Researcher: A lone tryptophan sits beside an acidic loop in this site on our target, a TerB family tellurite resistance protein from Pectobacteriaceae.

The target sequence is: MSDANLKYAALVGLLSSLDDNVVTDEEYELIKNRNINNDVEQEDIIELIVIPWFKEYSFDAKGKVMQSLELAINNSNLDDVFNQVDFVFNCEVLDKKNFLVRIKSALDKYI

The starting minibinder, 88 residues long, is: LSPAEEAALSKDILRRGKAALKRVEYLEDAAKGYGIPTGIFDELYAITAKLLDPAVPNAEKLEYLKRYRKVYRPILRYMVEMIRKLSQ

A model of the two together, with the target as the first chain:
């Protein structure tokens, strides 16, 4: 648990932008009608909420987030990451790995 | 609010408070692992205690949820930046 916390803390920090107790009312209004399990709408949620959080990090902090994300994508047990965020969505993220891969693809544009 | 609506609100606030406490505990554990001073979490713990306190009225707890978000968001950002610095 403690070792997993160290590996994924930067990624959990980024994903917490989507946490039910973190998302602002204004942010929620942008995404409330989107389905996290729809490919296009998932990309919209990433662009509207996750990207603005990522862009505010320093260059070197962005690197730590990307390292944490890469480790998670290559891990067979994503519960160590996803269980640490109480996502604002009305449903479970069905394909957790694909979600992380799409996040990585979106973040690559801003490093 | 009706008694049923008050009960539903109380249940939702309790769920959010339990989730909030779990998140603060996770961040504190990560902070300890990176040598980040844990005193930064004191206010968040105090807020979660209010959210879980059955004697605190729902209206007051809703204000604590807003305060939690305002305190928590900067700490999330700070954690990622400190992880970077301490890893150099």
């Amino acid at each position: 648990m403690s070792d997993a916390n160290l590996k994924y803390a930067a990624l959990v920090g980024l994903l917490s932008s989507l946490d039910d107790n973190v998302v602002t009312d204004e942010e929620y209004e942008l995404i409330k009608n989107r389905n996290i399990n729809n490919d296009v709408e998932q990309e919209d949620i990433i662009e509207l909420i996750v990207i603005p959080w990522f862009k505010e990090y320093s260059f070197d902090a962005k690197g730590k987030v990307m390292q944490s994300l890469e480790l998670a994508i290559n891990n067979s047990n994503l519960d160590d990451v996803f269980n640490q965020v109480d996502f604002v969505f009305n449903c479970e993220v069905l394909d957790k790995k694909n979600f992380l891969v799409r996040i990585k693809s979106a973040l690559d544009k801003y490093i | 609010l009706s008694p049923a609506e008050e009960a539903a609100l109380s249940k939702d606030i309790l769920r959010r408070g339990k989730a909030a406490l779990k998140r603060v505990e996770y961040l504190e554990d990560a902070a300890k692992g990176y040598g980040i001073p844990t005193g930064i979490f004191d206010e968040l713990y105090a807020i979660t205690a209010k959210l879980l306190d059955p004697a605190v009225p729902n209206a007051e707890k809703l204000e604590y949820l807003k305060r939690y978000r305002k305190v928590y968001r900067p700490i999330l950002r700070y954690m990622v930046e400190m992880i970077r610095k301490l890893s150099q």

Modeller: Every structure and effect on binding here comes from computation rather than measurement. The binder's first helix meets target N5, D20 and Q84, while its third runs from target V22 past that tryptophan, W53, to K64.

Researcher: The first step is R73Q, in helix 3. The arginine forms a salt bridge with target E27, rests against V22 and W53, and hydrogen-bonds to the V22 backbone. What happens?

Modeller: The variant ranks far worse, so the start remains the incumbent, our best design so far. No reliable pose emerges. Glutamine is shorter and uncharged, so losing the salt bridge may matter in this particular design.

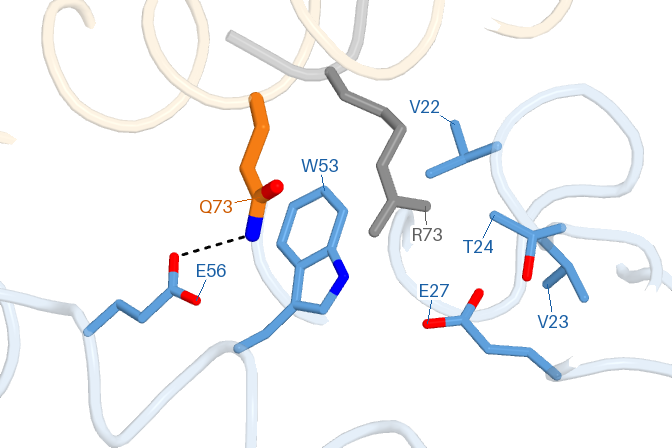
Binder mutation R73Q, with the old side chain gray, the new one orange, and target residues including V22, E27 and W53 blue. In every panel, a dashed line is a polar contact in that particular model; only those that persist from model to model count as bonds in the text.

Researcher: What about R23Q in helix 1? That arginine pairs with target D86, lies against Q84, and hydrogen-bonds to Q84 and the backbones of N83 and Q84.

Modeller: Predicted affinity rises, and this becomes the incumbent. The glutamine hydrogen-bonds to target D19. Meanwhile, binder R15 picks up target D86 and binder K22 reaches the target's N83 backbone. Neighbours apparently take over the arginine's work, which may outweigh a new like-charge approach between binder D12 and target D20.

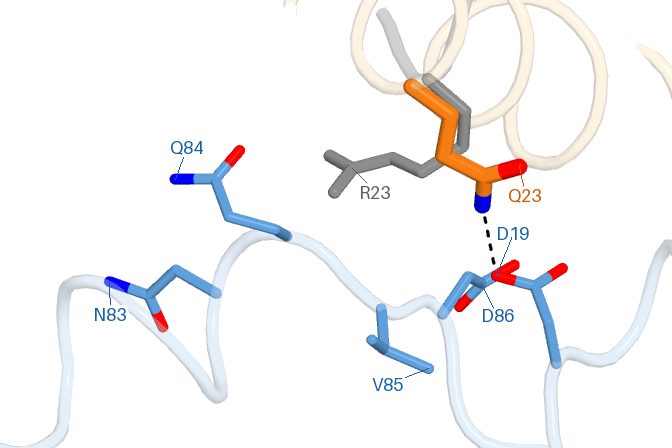
R23Q, shown with target D19, N83, Q84 and D86.

Researcher: Binder A19, a turn away, rests against target D86. How does A19K fare?

Modeller: It scores below the incumbent and is dropped. The lysine still touches D86 and hydrogen-bonds to the target's N83 backbone, but binder K22 loses that same bond, and binder R73 leaves target T24. The lysine may simply displace a neighbour while crowding an already positive stretch of helix.

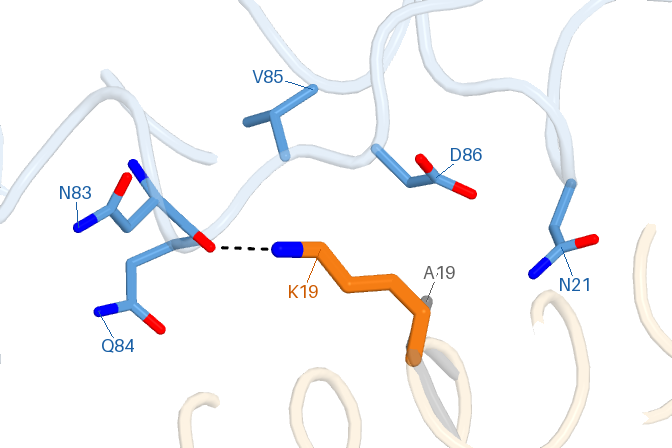
A19K, shown with target N83 and D86.

Researcher: Binder Q23 has its hydrogen bond to target D19. What does Q23Y do?

Modeller: Predicted affinity falls sharply, and glutamine stays. The complex cannot be modelled with confidence. Since glutamine outranks both arginine and tyrosine here, I infer that a modest polar side chain fits better than a long or bulky one.

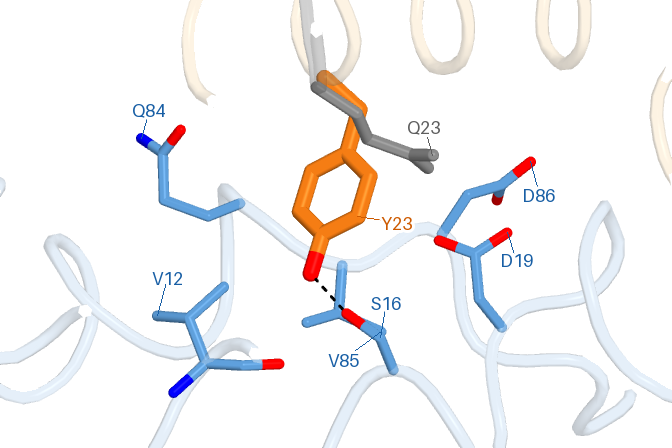
Q23Y, shown with target S16, D19 and Q84.

Researcher: In helix 3, R69 lies across target V22 and T24 and hydrogen-bonds to the V23 backbone. And R69Y?

Modeller: It scores far below the incumbent, so arginine is kept. There is no trustworthy pose to inspect, but a flexible, positive side chain plausibly suits this acidic loop better than a rigid, neutral ring.

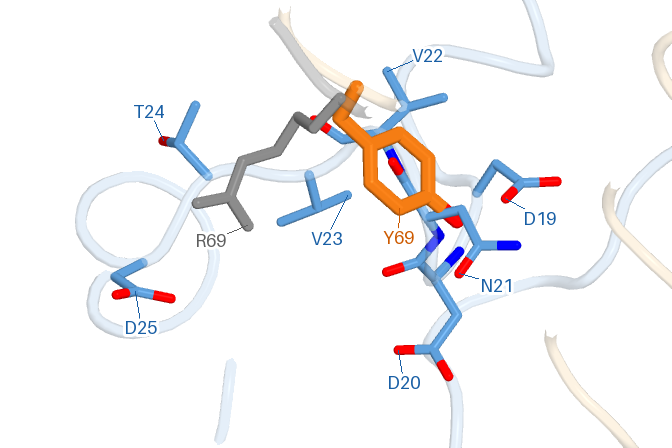
R69Y laid onto the earlier design's pose, with target V22, V23, T24 and D25.

Researcher: Farther along that helix, R84 touches target D60 and K64. What comes of R84A?

Modeller: The design is predicted to bind much more tightly and becomes the incumbent. Alanine sits against target D60, A61 and K64. Elsewhere, binder Y26 gains contact with target A9, binder V80 with target G13, and binder S87 with target K64. Removing a long, positive side chain beside a lysine may let the helices settle closer.

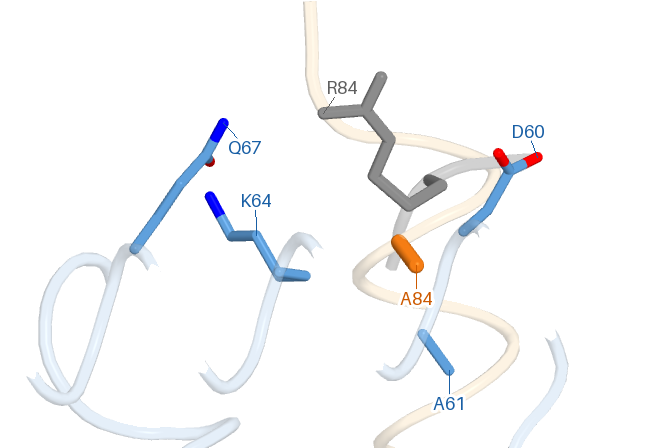
R84A, shown with target D60, A61 and K64.

Researcher: Binder R77 now leans on target W53. How does R77H compare?

Modeller: It ranks about level, and the incumbent stands. Histidine touches target E56 and Y57 instead of W53, perhaps exchanging one contact for others of similar worth.

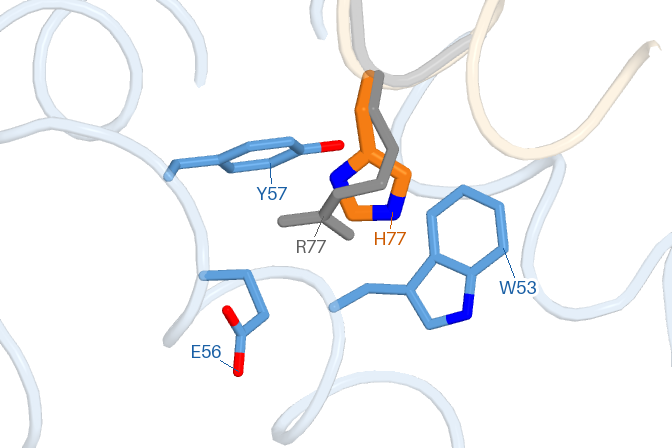
R77H, shown with target W53, E56 and Y57.

Researcher: The next step combines A30V/Y72I/R77P. In helix 1, A30 only grazes target N5, L6 and A9. In helix 3, Y72 rests on target V22, and R77 on target W53. What is the result?

Modeller: Predicted affinity increases, and all three mutations carry forward. Valine fits against target N5 and A9, proline meets W53 and Y57, and isoleucine only skims N21 and V22. Binder Y26 trades its contact with target A9 for a hydrogen bond to the N5 backbone. Binder D12 is no longer close to target D20, although binder Q23 loses its bond to target D19.

Fuller nonpolar packing or reduced repulsion could explain the gain, but no single mutation can take the credit. Proline usually strains a helix, so I would be cautious about copying it elsewhere.

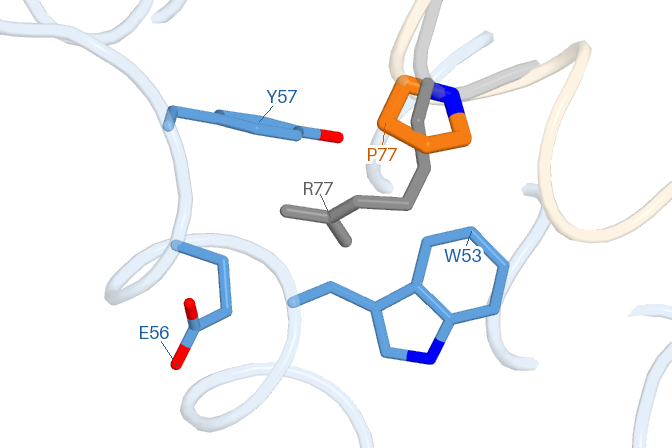
R77P, one of the three mutations, shown with target W53, E56 and Y57.

Researcher: Y34, in the binder's first helix, touches target L6 and hydrogen-bonds to its backbone. What about Y34F?

Modeller: Predicted affinity hardly moves, so tyrosine stays. Phenylalanine keeps the L6 contact without the bond, while binder E81 gains target A61 and binder A84 gains target K64. The hydroxyl seems to add little, or those contacts offset its loss.

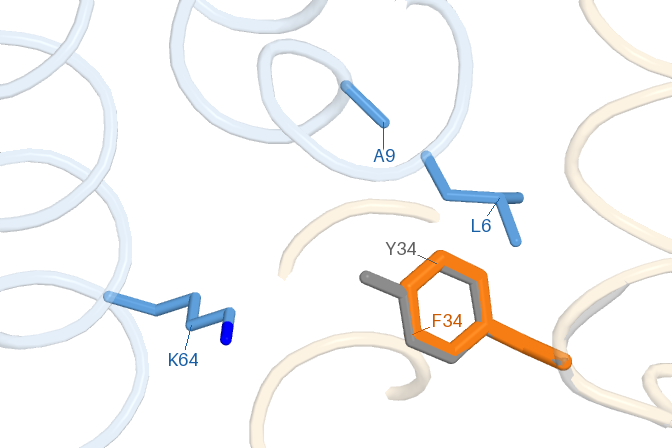
Y34F, shown with target L6, A9 and K64.

Researcher: Binder I83, in helix 3, lies against target A9 and K64. How does I83Y rank?

Modeller: About the same as the incumbent, which is retained. Tyrosine keeps both partners and adds target A10, but other contacts slip, including binder R73 with target W53 and binder P77 with target Y57. The local gain and distant losses may cancel.

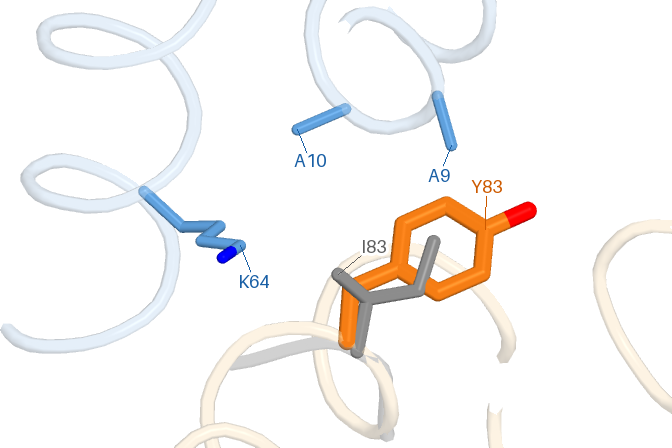
I83Y, shown with target A9, A10 and K64.

Researcher: And I83V, which shortens that same side chain against target A9 and K64?

Modeller: It scores on a par with isoleucine and is not adopted. Valine still reaches both target residues, which suggests that the extra carbon is dispensable.

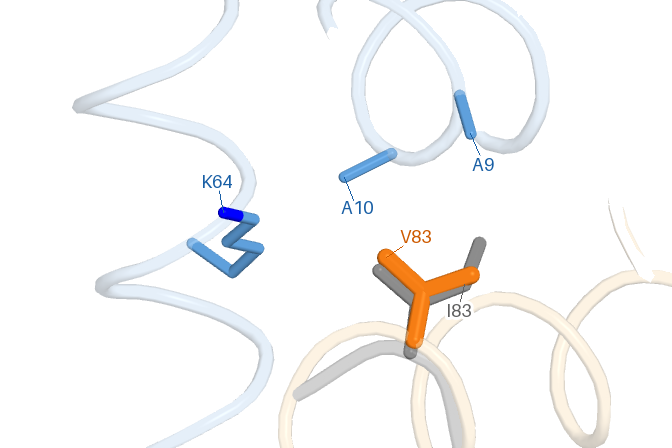
I83V, shown with target A9, A10 and K64.

Researcher: I83T puts a hydroxyl where the isoleucine meets target A9 and K64. What follows?

Modeller: Predicted affinity is essentially unchanged, and isoleucine remains. Threonine touches only K64, and binder R16 loses hydrogen bonds to target N21 and the D20 backbone. The contacts don't explain why that costs so little, but the position appears tolerant of both size and polarity.

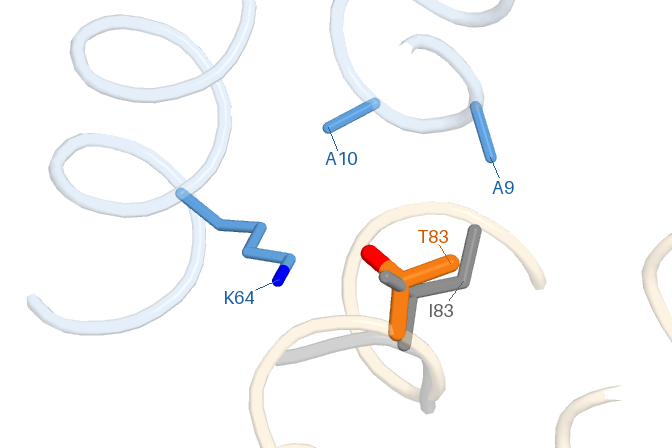
I83T, shown with target A9, A10 and K64.

Researcher: Back in helix 1, D29 touches target M1 and hydrogen-bonds to N5. What happens when D29R reverses its charge?

Modeller: The two designs rank alike, so aspartate is kept. Arginine merely brushes target M1, N5 and Q84, and binder E81 gains contact with target A61. A hydrogen bond near the target's chain end may be worth little because water can readily replace it.

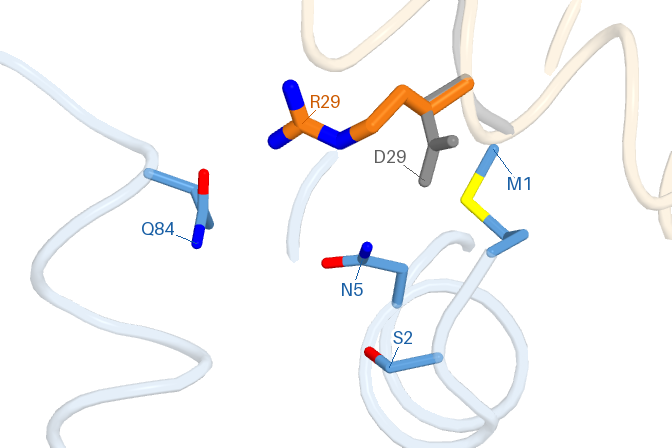
D29R, shown with target M1, N5 and Q84.

Researcher: Binder R73 currently pairs with target E27, touches T24 and W53, and hydrogen-bonds to the V22 backbone. What does R73F give?

Modeller: It is predicted to bind about as tightly, leaving the incumbent in place. Phenylalanine retains only W53, while binder R69 takes up a bond to the target's V22 backbone. That handover, with a ring against the tryptophan, might compensate for the missing salt bridge.

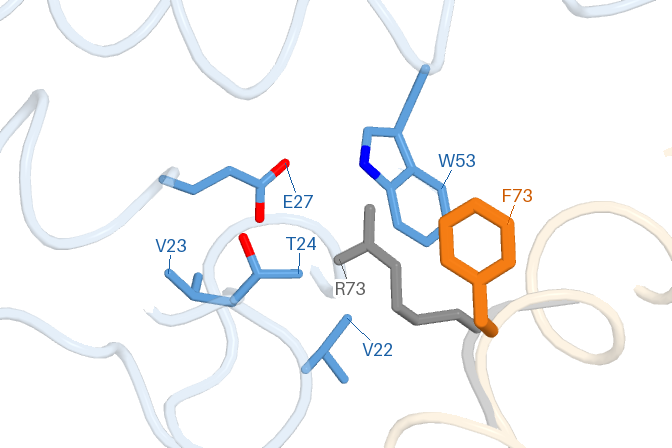
R73F, shown with target V22, T24, E27 and W53.

Researcher: And R73T, replacing the same arginine beside target V22, T24, E27 and W53?

Modeller: Predicted affinity holds steady, and arginine stays. Threonine also touches just W53, so neither a charge nor a ring seems required here. Glutamine ranks far worse at this position, but in the starting design. The intervening mutations may make the interface less dependent on this arginine, though different replacements in different backgrounds cannot establish that.

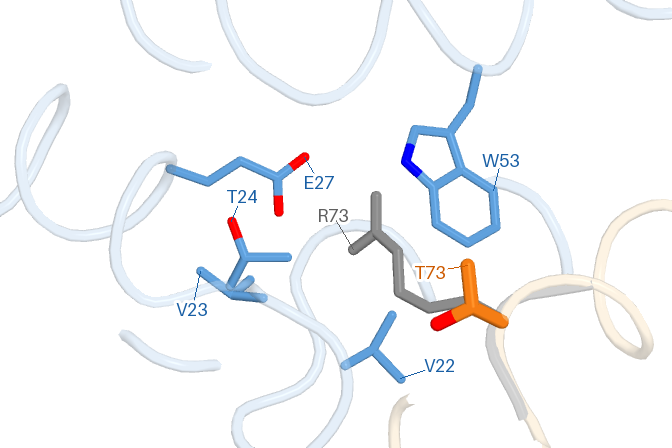
R73T, shown with target V22, T24, E27 and W53.

Researcher: Binder A20, in helix 1, scarcely reaches target N21. How does A20M do?

Modeller: It scores roughly level and is set aside. Methionine lies against N21, and binder Q23 regains its bond to target D19, but the backbone of binder R16 loses its bond to target N21. This looks like another even exchange.

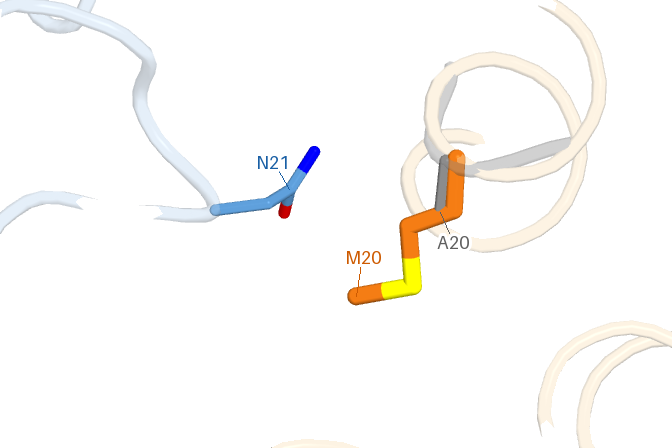
A20M, shown with target N21.

Researcher: L76, in the binder's third helix, nestles among target S16, V22 and W53. What about L76S?

Modeller: The ranking shows no real change, and leucine is retained. Serine touches only W53, and binder R73 and P77 both lose contact with that tryptophan. Shedding so much packing would ordinarily carry a cost, and the contacts don't account for this result.

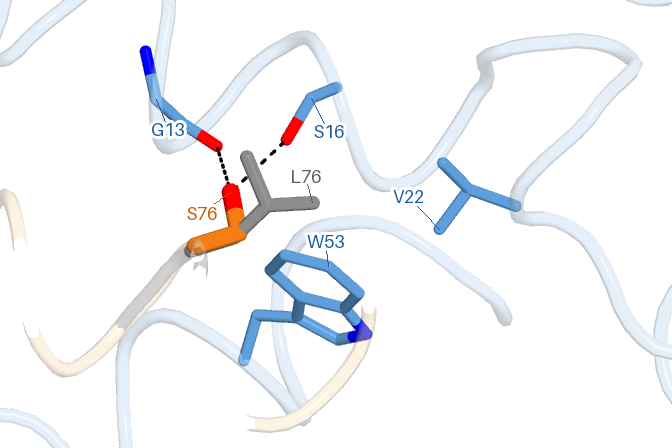
L76S, shown with target S16, V22 and W53.

Researcher: Which design ranks best overall?

Modeller: The one carrying R23Q/A30V/Y72I/R77P/R84A. It ranks far better than the start, and its interface is predicted with confidence.

Its sequence is: LSPAEEAALSKDILRRGKAALKQVEYLEDVAKGYGIPTGIFDELYAITAKLLDPAVPNAEKLEYLKRYRKVIRPILPYMVEMIAKLSQ

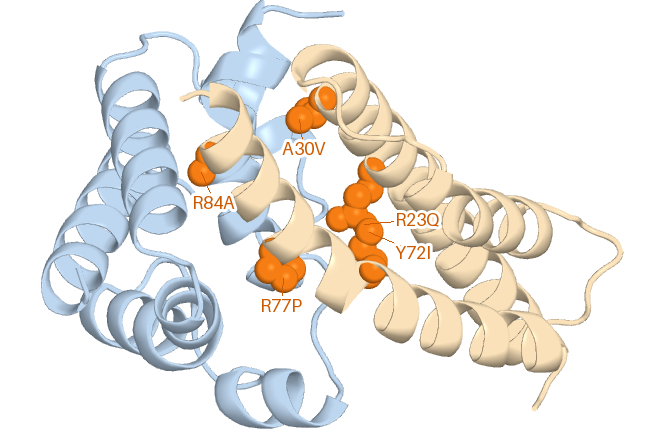
The whole final complex, with the target pale blue, the binder pale orange, and side chains that differ from the start as orange spheres.

Researcher: So what does this target want from a binder?

Modeller: The predictions favor positive side chains facing its acidic residues. Binder R15 and R16 pair with target D20, R15 also with target D86, and binder R69 with target D25. Of those arginines, only R69 is probed by a mutation. Binder R73 pairs with target E27, but in the best design phenylalanine or threonine serves about equally.

Against the target's helices, they favor compact, nonpolar side chains. Alanine at binder position 84 is the clearest case, while V30, I72 and P77 are supported only as a set. Binder Y26 and V80 also supply packing, though neither is varied. At binder position 23, the preference is for a medium-sized, neutral, polar glutamine.

The binder choices to avoid, by these predictions, are tyrosine at 23 or 69, lysine at 19, arginine at 84 and, at least in the starting design, glutamine at 73. Positions 20, 29, 34, 76 and 83 accept the replacements tried, one at a time, with little predicted effect, so a visible contact alone is weak evidence that a side chain is needed.